Interviewer: The target is a CHRD domain-containing protein from an Alphaproteobacteria bacterium, possibly just one domain of it: MRQTALALGILACGLASGCMPMQMGSVNLGGTLNGASEVPPTRSVGTGSASAVLTSQIRTLTYTVQYSGLTGPATAAHFHCPADPGANAGVAVPINGNLASPIQGSATLGDSQIQDFLNNKCYVNIHTQAYPGGEIRGQMMRMQ

The starting minibinder is: DEELFQELLELMKEFYKRDLGKLYPGHPPPKNEEQIDERFKAAIKQFSEDEIKEDIEWYQNWFKKNQ

In silico complex, binder last:
């Protein structure tokens, strides 16, 4: 019997002997937002910083996004997964509510979103009228 | 220049269909192609002619690379 058939399916935690250990407690994530990180890149002089705490046991992402110097009011903001820097992905977590800096909020995540954040496959971006596809963007990277 | 404006508009719309199809080009999501068109037109109107030329070059190079 093939014992390791599920080792190739890292996504199927609990069914595969090769599953990555579940992260207990919280994981800190951070990123720097700028126009050069957008795809396509923007000429924005705006900058931002994002921090988040992922508490996998309760499936909760808590985040703060600070920014300044945008071309106009933020019209939307999202976390997008999965994508490496230089690639685009669909909306994984919409940022609802007040988009004025600082943006603060929380979201409940599904299993694939949790794995995407843990694998540094998520980015956050902010849209404006001048940049409907996104003005500034930053990859969310695990930190200590 | 209207020719540059229209060229950039068509490149942006094509890019949205190919690579940004997983992204909203703003919130709320556009309901149809006309609304996408209106949003991109409004964005391009804020750019100078030199900025439009730079963006056209970027899109052309991107499409060549991502054939």
């Amino acid at each position: 019997m093939r014992q390791t058939a599920l080792a190739l399916g890292i996504l199927a935690c609990g069914l595969a002997s090769g599953c990555m250990p579940m992260q207990m407690g919280s994981v800190n994530l951070g990123g720097t937002l700028n126009g050069a990180s957008e795809v396509p890149p923007t000429r924005s002089v705006g900058t931002g910083s994002a921090s988040a705490v992922l508490t996998s046991q309760i499936r909760t992402l808590t985040y703060t996004v600070q920014y300044s110097g945008l071309t106009g009011p933020a019209t939307a903001a999202h976390f997008h997964c999965p994508a490496d820097p230089g690639a685009n992905a669909g909306v994984a977590v919409p940022i609802n509510g007040n988009l004025a800096s600082p943006i603060q909020g929380s979201a409940t995540l599904g299993d694939s979103q949790i794995q995407d954040f843990l694998n540094n496959k998520c980015y956050v971006n902010i849209h404006t009228q001048a940049y409907p596809g996104g003005e500034i963007r930053g990859q969310m990277m695990r930190m200590q | 220049d209207e020719e540059l404006f229209q060229e950039l508009l068509e490149l942006m719309k094509e890019f949205y269909k190919r690579d940004l199809g997983k992204l909203y080009p703003g919130h709320p999501p556009p309901k149809n192609e006309e609304q996408i068109d209106e949003r991109f037109k409004a964005a391009i109107k804020q750019f100078s002619e030199d900025e439009i030329k730079e963006d056209i070059e970027w899109y052309q190079n991107w499409f060549k690379k991502n054939q």

Designer: Every structure here is a computer model, and every binding outcome is predicted from those models rather than measured.

Interviewer: What does R39->Q do? The binder's R39, in helix 2, only grazes the target's P132.

Designer: The mutant is expected to bind about equally well. Glutamine grazes P132 too, so the charge seems unimportant. The starting design remains the current lead.

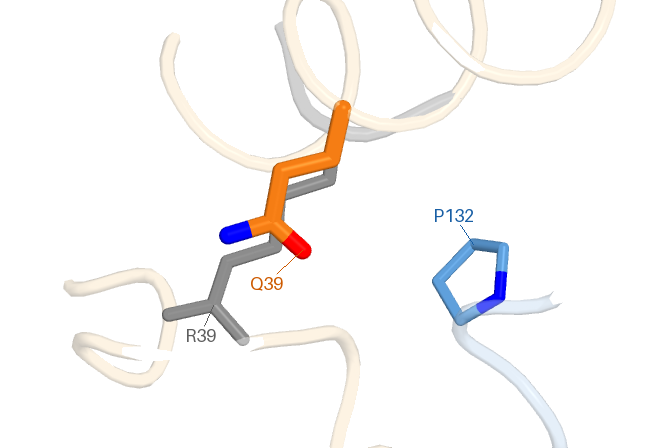
R39->Q near P132, with the old side chain gray, the new one orange and the target's residues blue. The close-ups each come from a single predicted structure, whose polar contacts are dashed; some don't hold up in repeat predictions, and the text doesn't count them.

Interviewer: And E51->K/D55->E? Both original helix 3 residues form salt bridges with the target's R43.

Designer: This is expected to be a weaker binder, so neither edit stays. The model cannot place it reliably. Lysine could repel R43, and the longer glutamate might fit poorly, but their effects can't be separated.

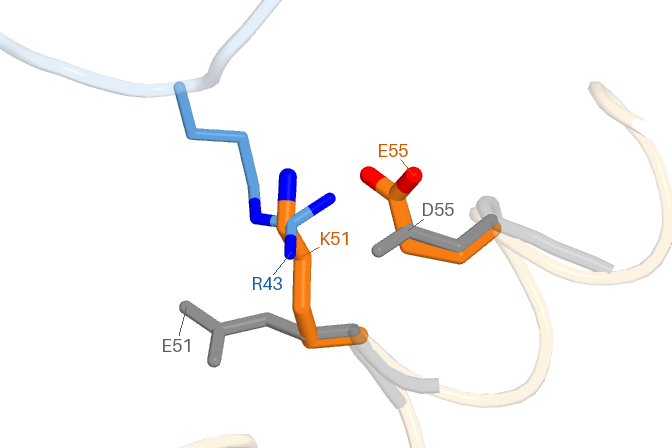
E51->K/D55->E beside the target's R43, with the mutant laid onto the earlier design's pose.

Interviewer: What about F47->R? This loop phenylalanine rests against the target's Y131.

Designer: A much stronger binder is expected, and it becomes the current lead. Arginine donates a hydrogen bond to the target's A130 backbone. It also sits near the target's R43, a like charge, so the contacts don't fully explain the gain.

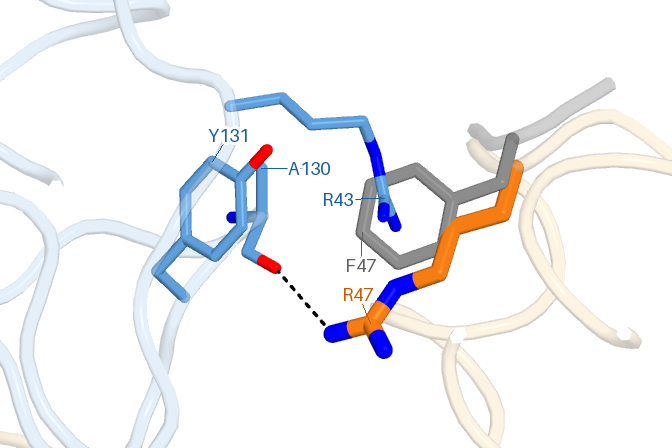
F47->R with the target's R43, A130 and Y131.

Interviewer: Take R39->A/A43->S/R47->M. On the target, P132 is grazed by position 39, A130 and P132 touch the binder's A43 in helix 2, and A130 accepts that bond from R47.

Designer: We expect a much weaker binder and keep the current lead. No trustworthy pose emerges. Methionine cannot donate the bond, and serine adds polarity to a nonpolar contact, but any of the edits could contribute.

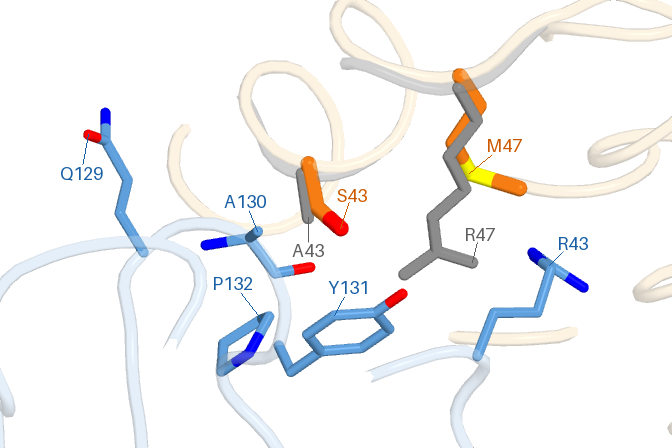
A43->S and R47->M, laid onto the earlier design's pose, with the target's R43 and Q129 through P132.

Interviewer: How does W58->I fare? The helix 3 tryptophan covers the target's V39, P40 and P41.

Designer: It is expected to be a weaker binder and is set aside. Isoleucine only skims the target's P40, P41 and R43. The binder's Q46 and E54 pick up the target's Q129 and R43 respectively, but in this pose that apparently doesn't replace the broad ring.

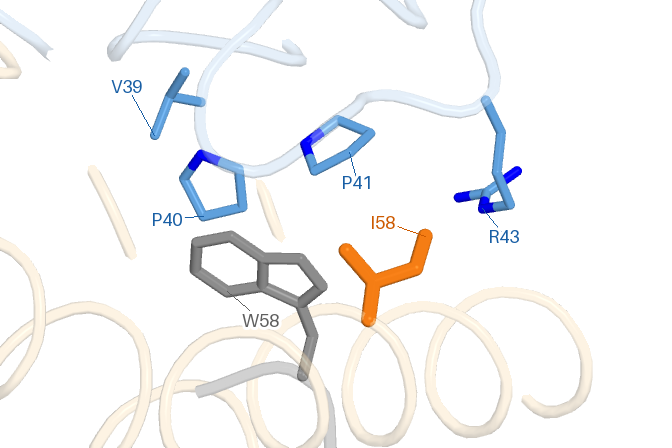
W58->I with the target's V39, P40, P41 and R43.

Interviewer: Consider F15->L/L23->F/Q46->R. F15 in helix 1 meets the target's V39 and P40, loop residue L23 its H80 and G90, and Q46 in helix 2 its A130.

Designer: The expectation is a far weaker binder, so the current lead stands. Its placement is too uncertain to read contacts from. Shrinking F15 might cost hydrophobic contact, though the other edits could matter as much.

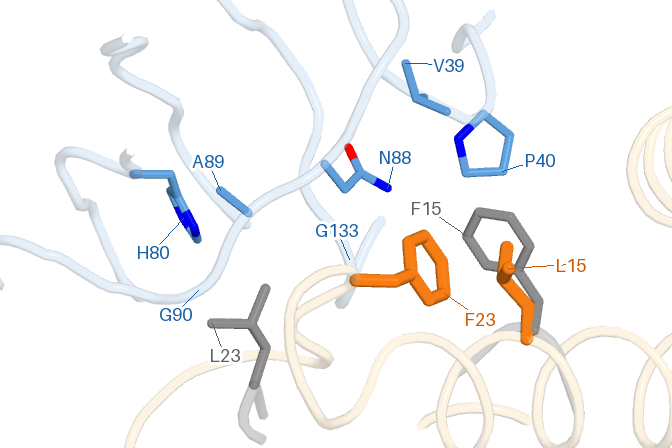
F15->L and L23->F, laid onto the earlier design's pose, near target residues including V39, P40, H80 and G90.

Interviewer: And K22->L/Y24->I/Q46->L? In the loop, K22 makes no lasting contact, while Y24 brushes the target's H78, V91, H127 and P132. Q46 touches its A130.

Designer: This mutant is expected to be a much stronger binder, and all three edits enter the current lead. L22 and I24 have no persistent partners, L46 keeps A130, and the binder's L20 gains the target's A89. Leucine may suit A130's methyl group, or the loop may settle better, but no edit can be credited alone.

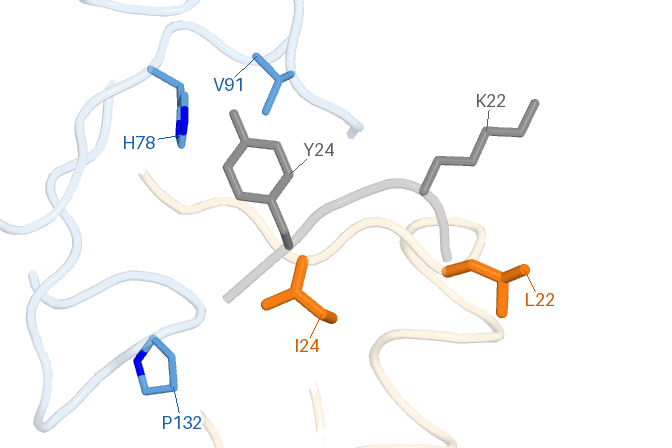
Y24->I and K22->L with the target's H78, V91 and P132.

Interviewer: What happens with G26->S/R47->Y? The loop glycine lightly touches the target's A76 and H78, and R47 bonds to its A130 backbone.

Designer: A far weaker binder is expected, and both edits are dropped. Serine brushes the target's A76, H127 and P132. Tyrosine still bonds to A130, so that bond alone doesn't secure the result. Perhaps arginine's shape or charge matters, or the loop needs glycine's flexibility.

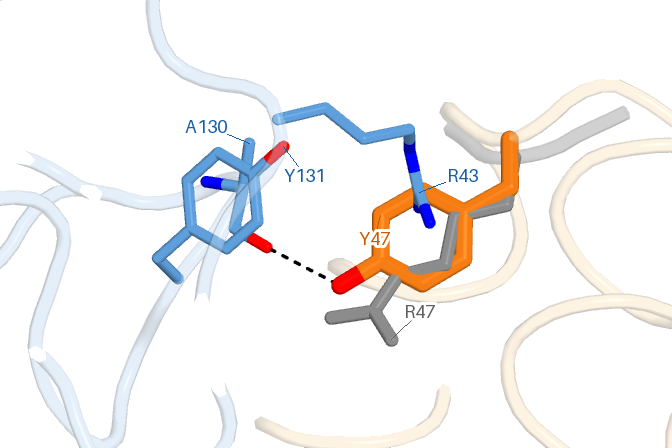
R47->Y with the target's R43, A130 and Y131.

Interviewer: What about F15->A alone, where the ring lies against the target's V39 and P40?

Designer: That is expected to be a much weaker binder, so F15 stays. Alanine loses those contacts, the binder's Y16 loses the target's G133, and D19 and L20 lose its N88. The ring probably both buries hydrophobic surface and positions the neighbouring stretch.

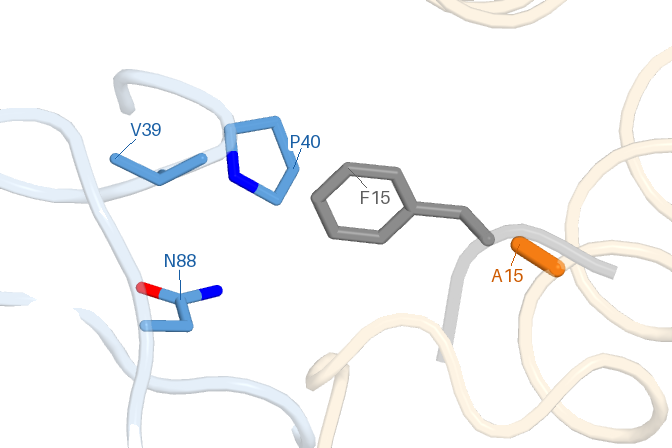
F15->A with the target's V39, P40 and N88.

Interviewer: And E14->K/L23->Q? In the current lead, neither E14 in helix 1 nor L23 consistently touches the target.

Designer: Predicted binding is essentially unchanged, and the edits aren't adopted. Neither new side chain finds a partner. The binder's P25 gains the target's H78, while D19 loses its hydrogen bond to the target's N88.

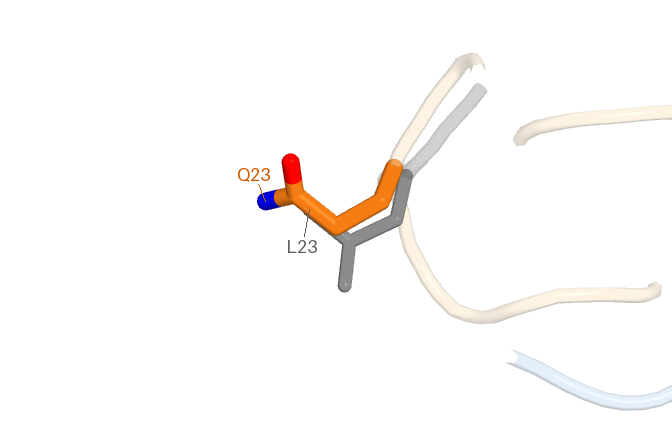
L23->Q, with no target residue close enough to be drawn.

Interviewer: How about K17->Y/R39->I? K17 in helix 1 has no regular partner, and R39 skims the target's P132.

Designer: We expect a comparable binder and retain the current lead. Y17 stays unengaged, and I39 settles against P132. The binder's D19 loses its bond to the target's N88, and L20 loses the target's A89. Small gains and losses may cancel.

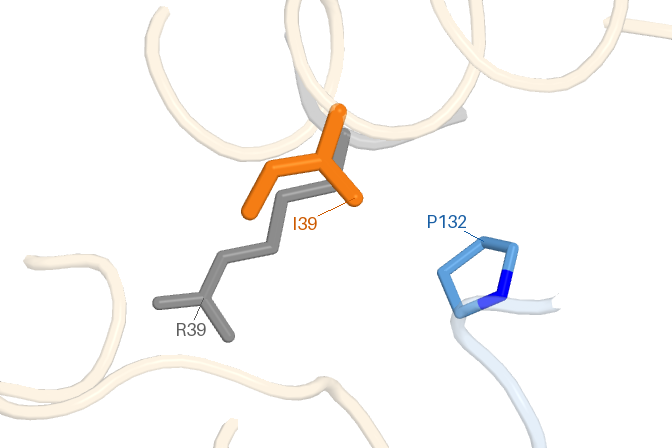
R39->I with the target's P132.

Interviewer: Take P25->G/Q35->E/W58->F. The loop proline leans on the target's H127, Q35 in helix 2 is unengaged, and W58 covers the target's V39 through P41.

Designer: This is expected to be a far weaker binder and goes no further. G25 only brushes the target's A76 and H127, E35 remains unengaged, and F58 keeps P40 and P41 but not V39. The binder's Y16 and L20 also lose contacts. A looser loop, a smaller ring or both could be responsible.

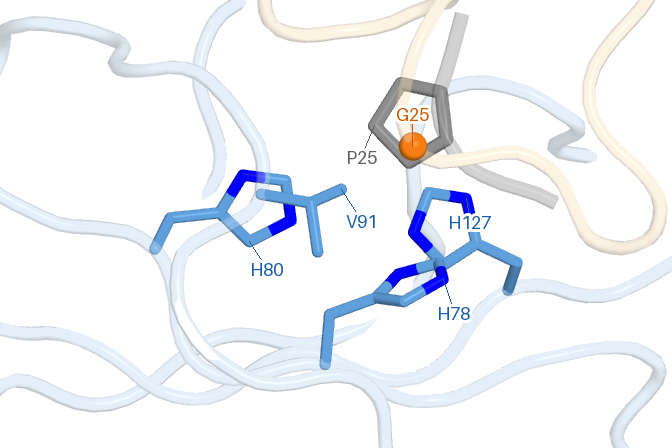
P25->G with the target's H78, H80, V91 and H127.

Interviewer: What does D19->E do? This helix 1 aspartate hydrogen-bonds to the target's N88.

Designer: It is expected to be neither stronger nor weaker as a binder, so D19 stays. Glutamate keeps the bond and also rests against N88. The binder's P25 gains the target's H78, while L20 loses N88 and H27 loses the target's A76. Either acid length seems acceptable.

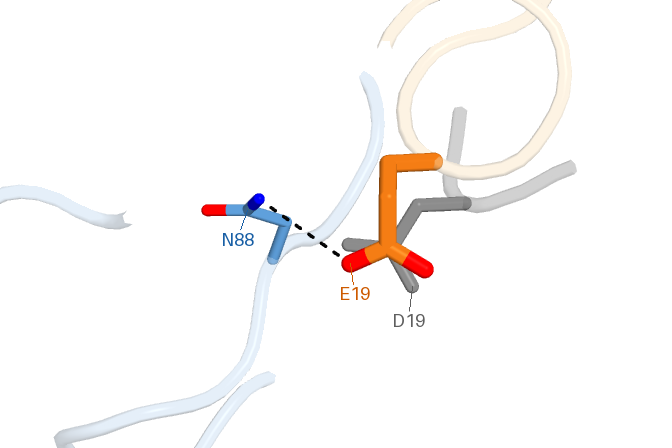
D19->E with the target's N88.

Interviewer: And L20->F/F40->S/L46->F? Loop residue L20 touches the target's N88 and A89, F40 in helix 2 its P132, and L46 its A130.

Designer: A much weaker binder is expected, leaving the current lead in place. F46 reaches the target's Q129 and A130, but F20 and S40 disengage, and the binder's Y16 loses the target's G133. Aromatic rings pack well against proline, so removing F40 is a plausible, though unisolated, cause.

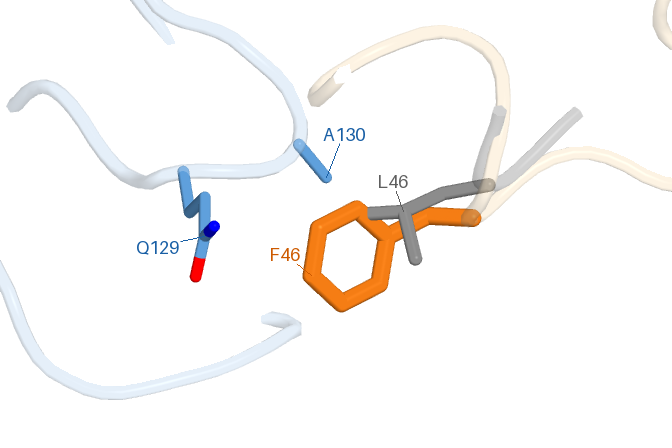
L46->F with the target's Q129 and A130.

Interviewer: What about H27->L? That loop histidine sits against the target's A76.

Designer: The mutant is expected to be a weaker binder, so histidine remains. Leucine contacts the target's P132 instead. The loop may sit less favorably, but that exchange doesn't clearly explain the decline.

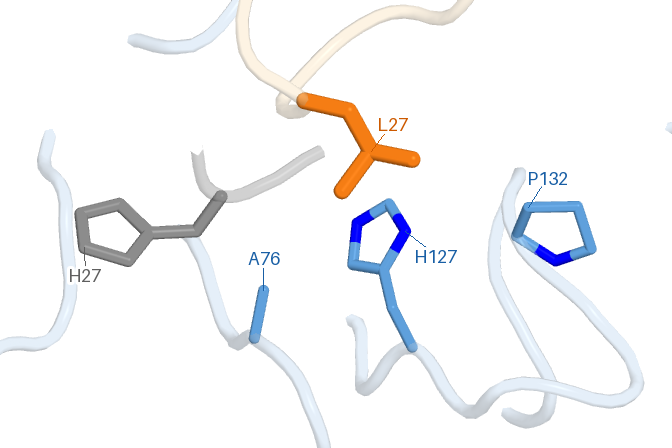
H27->L with the target's A76, H127 and P132, the old binder laid onto the new pose.

Interviewer: And L23->Q/W58->I? L23 has no lasting partner, and W58 covers the target's V39, P40 and P41.

Designer: Together they are expected to give a stronger binder, which becomes the current lead. The pose shifts. Q23 hydrogen-bonds to the target's N88, Y123 and N125 and nestles against N88 and G133, while I58 meets its P41 and R43. The binder's D19 and L22 gain packing with N88, and L22 with A89, as Y16 and L20 lose their contacts.

W58->I alone was predicted to weaken an earlier lead, and L23->Q changed little alongside E14->K. Possibly the smaller residue at 58 permits a shift that brings glutamine's amide within reach of polar partners.

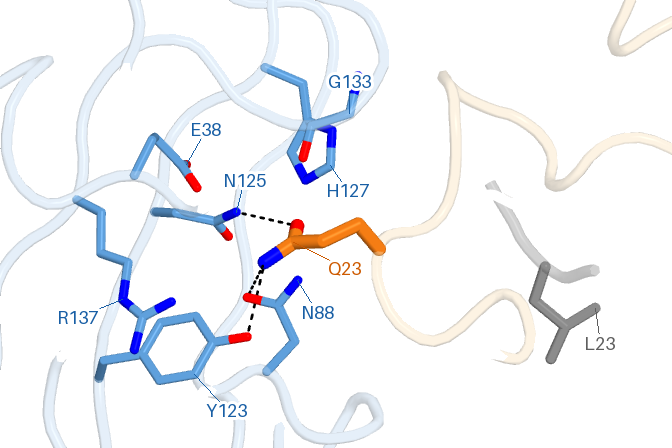
L23->Q among target residues including N88, Y123, N125 and G133, the old binder laid onto the new pose.

Interviewer: Which design is best overall?

Designer: That one, carrying K22->L/L23->Q/Y24->I/Q46->L/F47->R/W58->I. It is expected to be a much stronger binder than the start, and its interface is modelled with confidence: DEELFQELLELMKEFYKRDLGLQIPGHPPPKNEEQIDERFKAAIKLRSEDEIKEDIEIYQNWFKKNQ

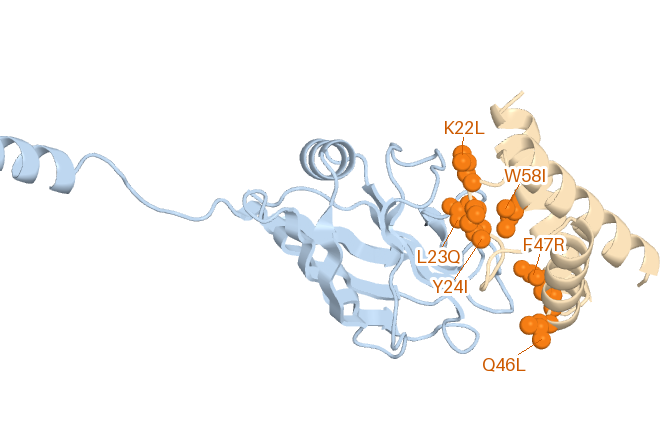
The whole final complex, with the target pale blue, the binder pale orange and side chains that differ from the start as orange spheres.

Interviewer: What does this target want from a binder?

Designer: The predictions favor hydrophobic cover for the target's V39, P40 and P41, supplied by the binder's F15, I58, Y59 and W62, with F15 best supported. They favor nonpolar residues, F40, A43 and L46, around the target's A130 and P132, and arginine at binder position 47, bonding to A130's backbone. The target's R43 pairs with the acids E51, E54 and D55.

In the binder's loop, the final model favors Q23's amide for the target's N88, Y123 and N125, with L22 and an acid at 19 beside N88. The backbones of I24 and G26 bond to the target's H127 and P132 respectively, and P25 rests on P132. Binder position 39 appears tolerant.

The predictions argue against alanine at 15, leucine at 27, and shrinking W58 without Q23. Less certainly, because the edits came in groups, they discourage a positive charge at 51 and replacing P25, G26, F40 or R47.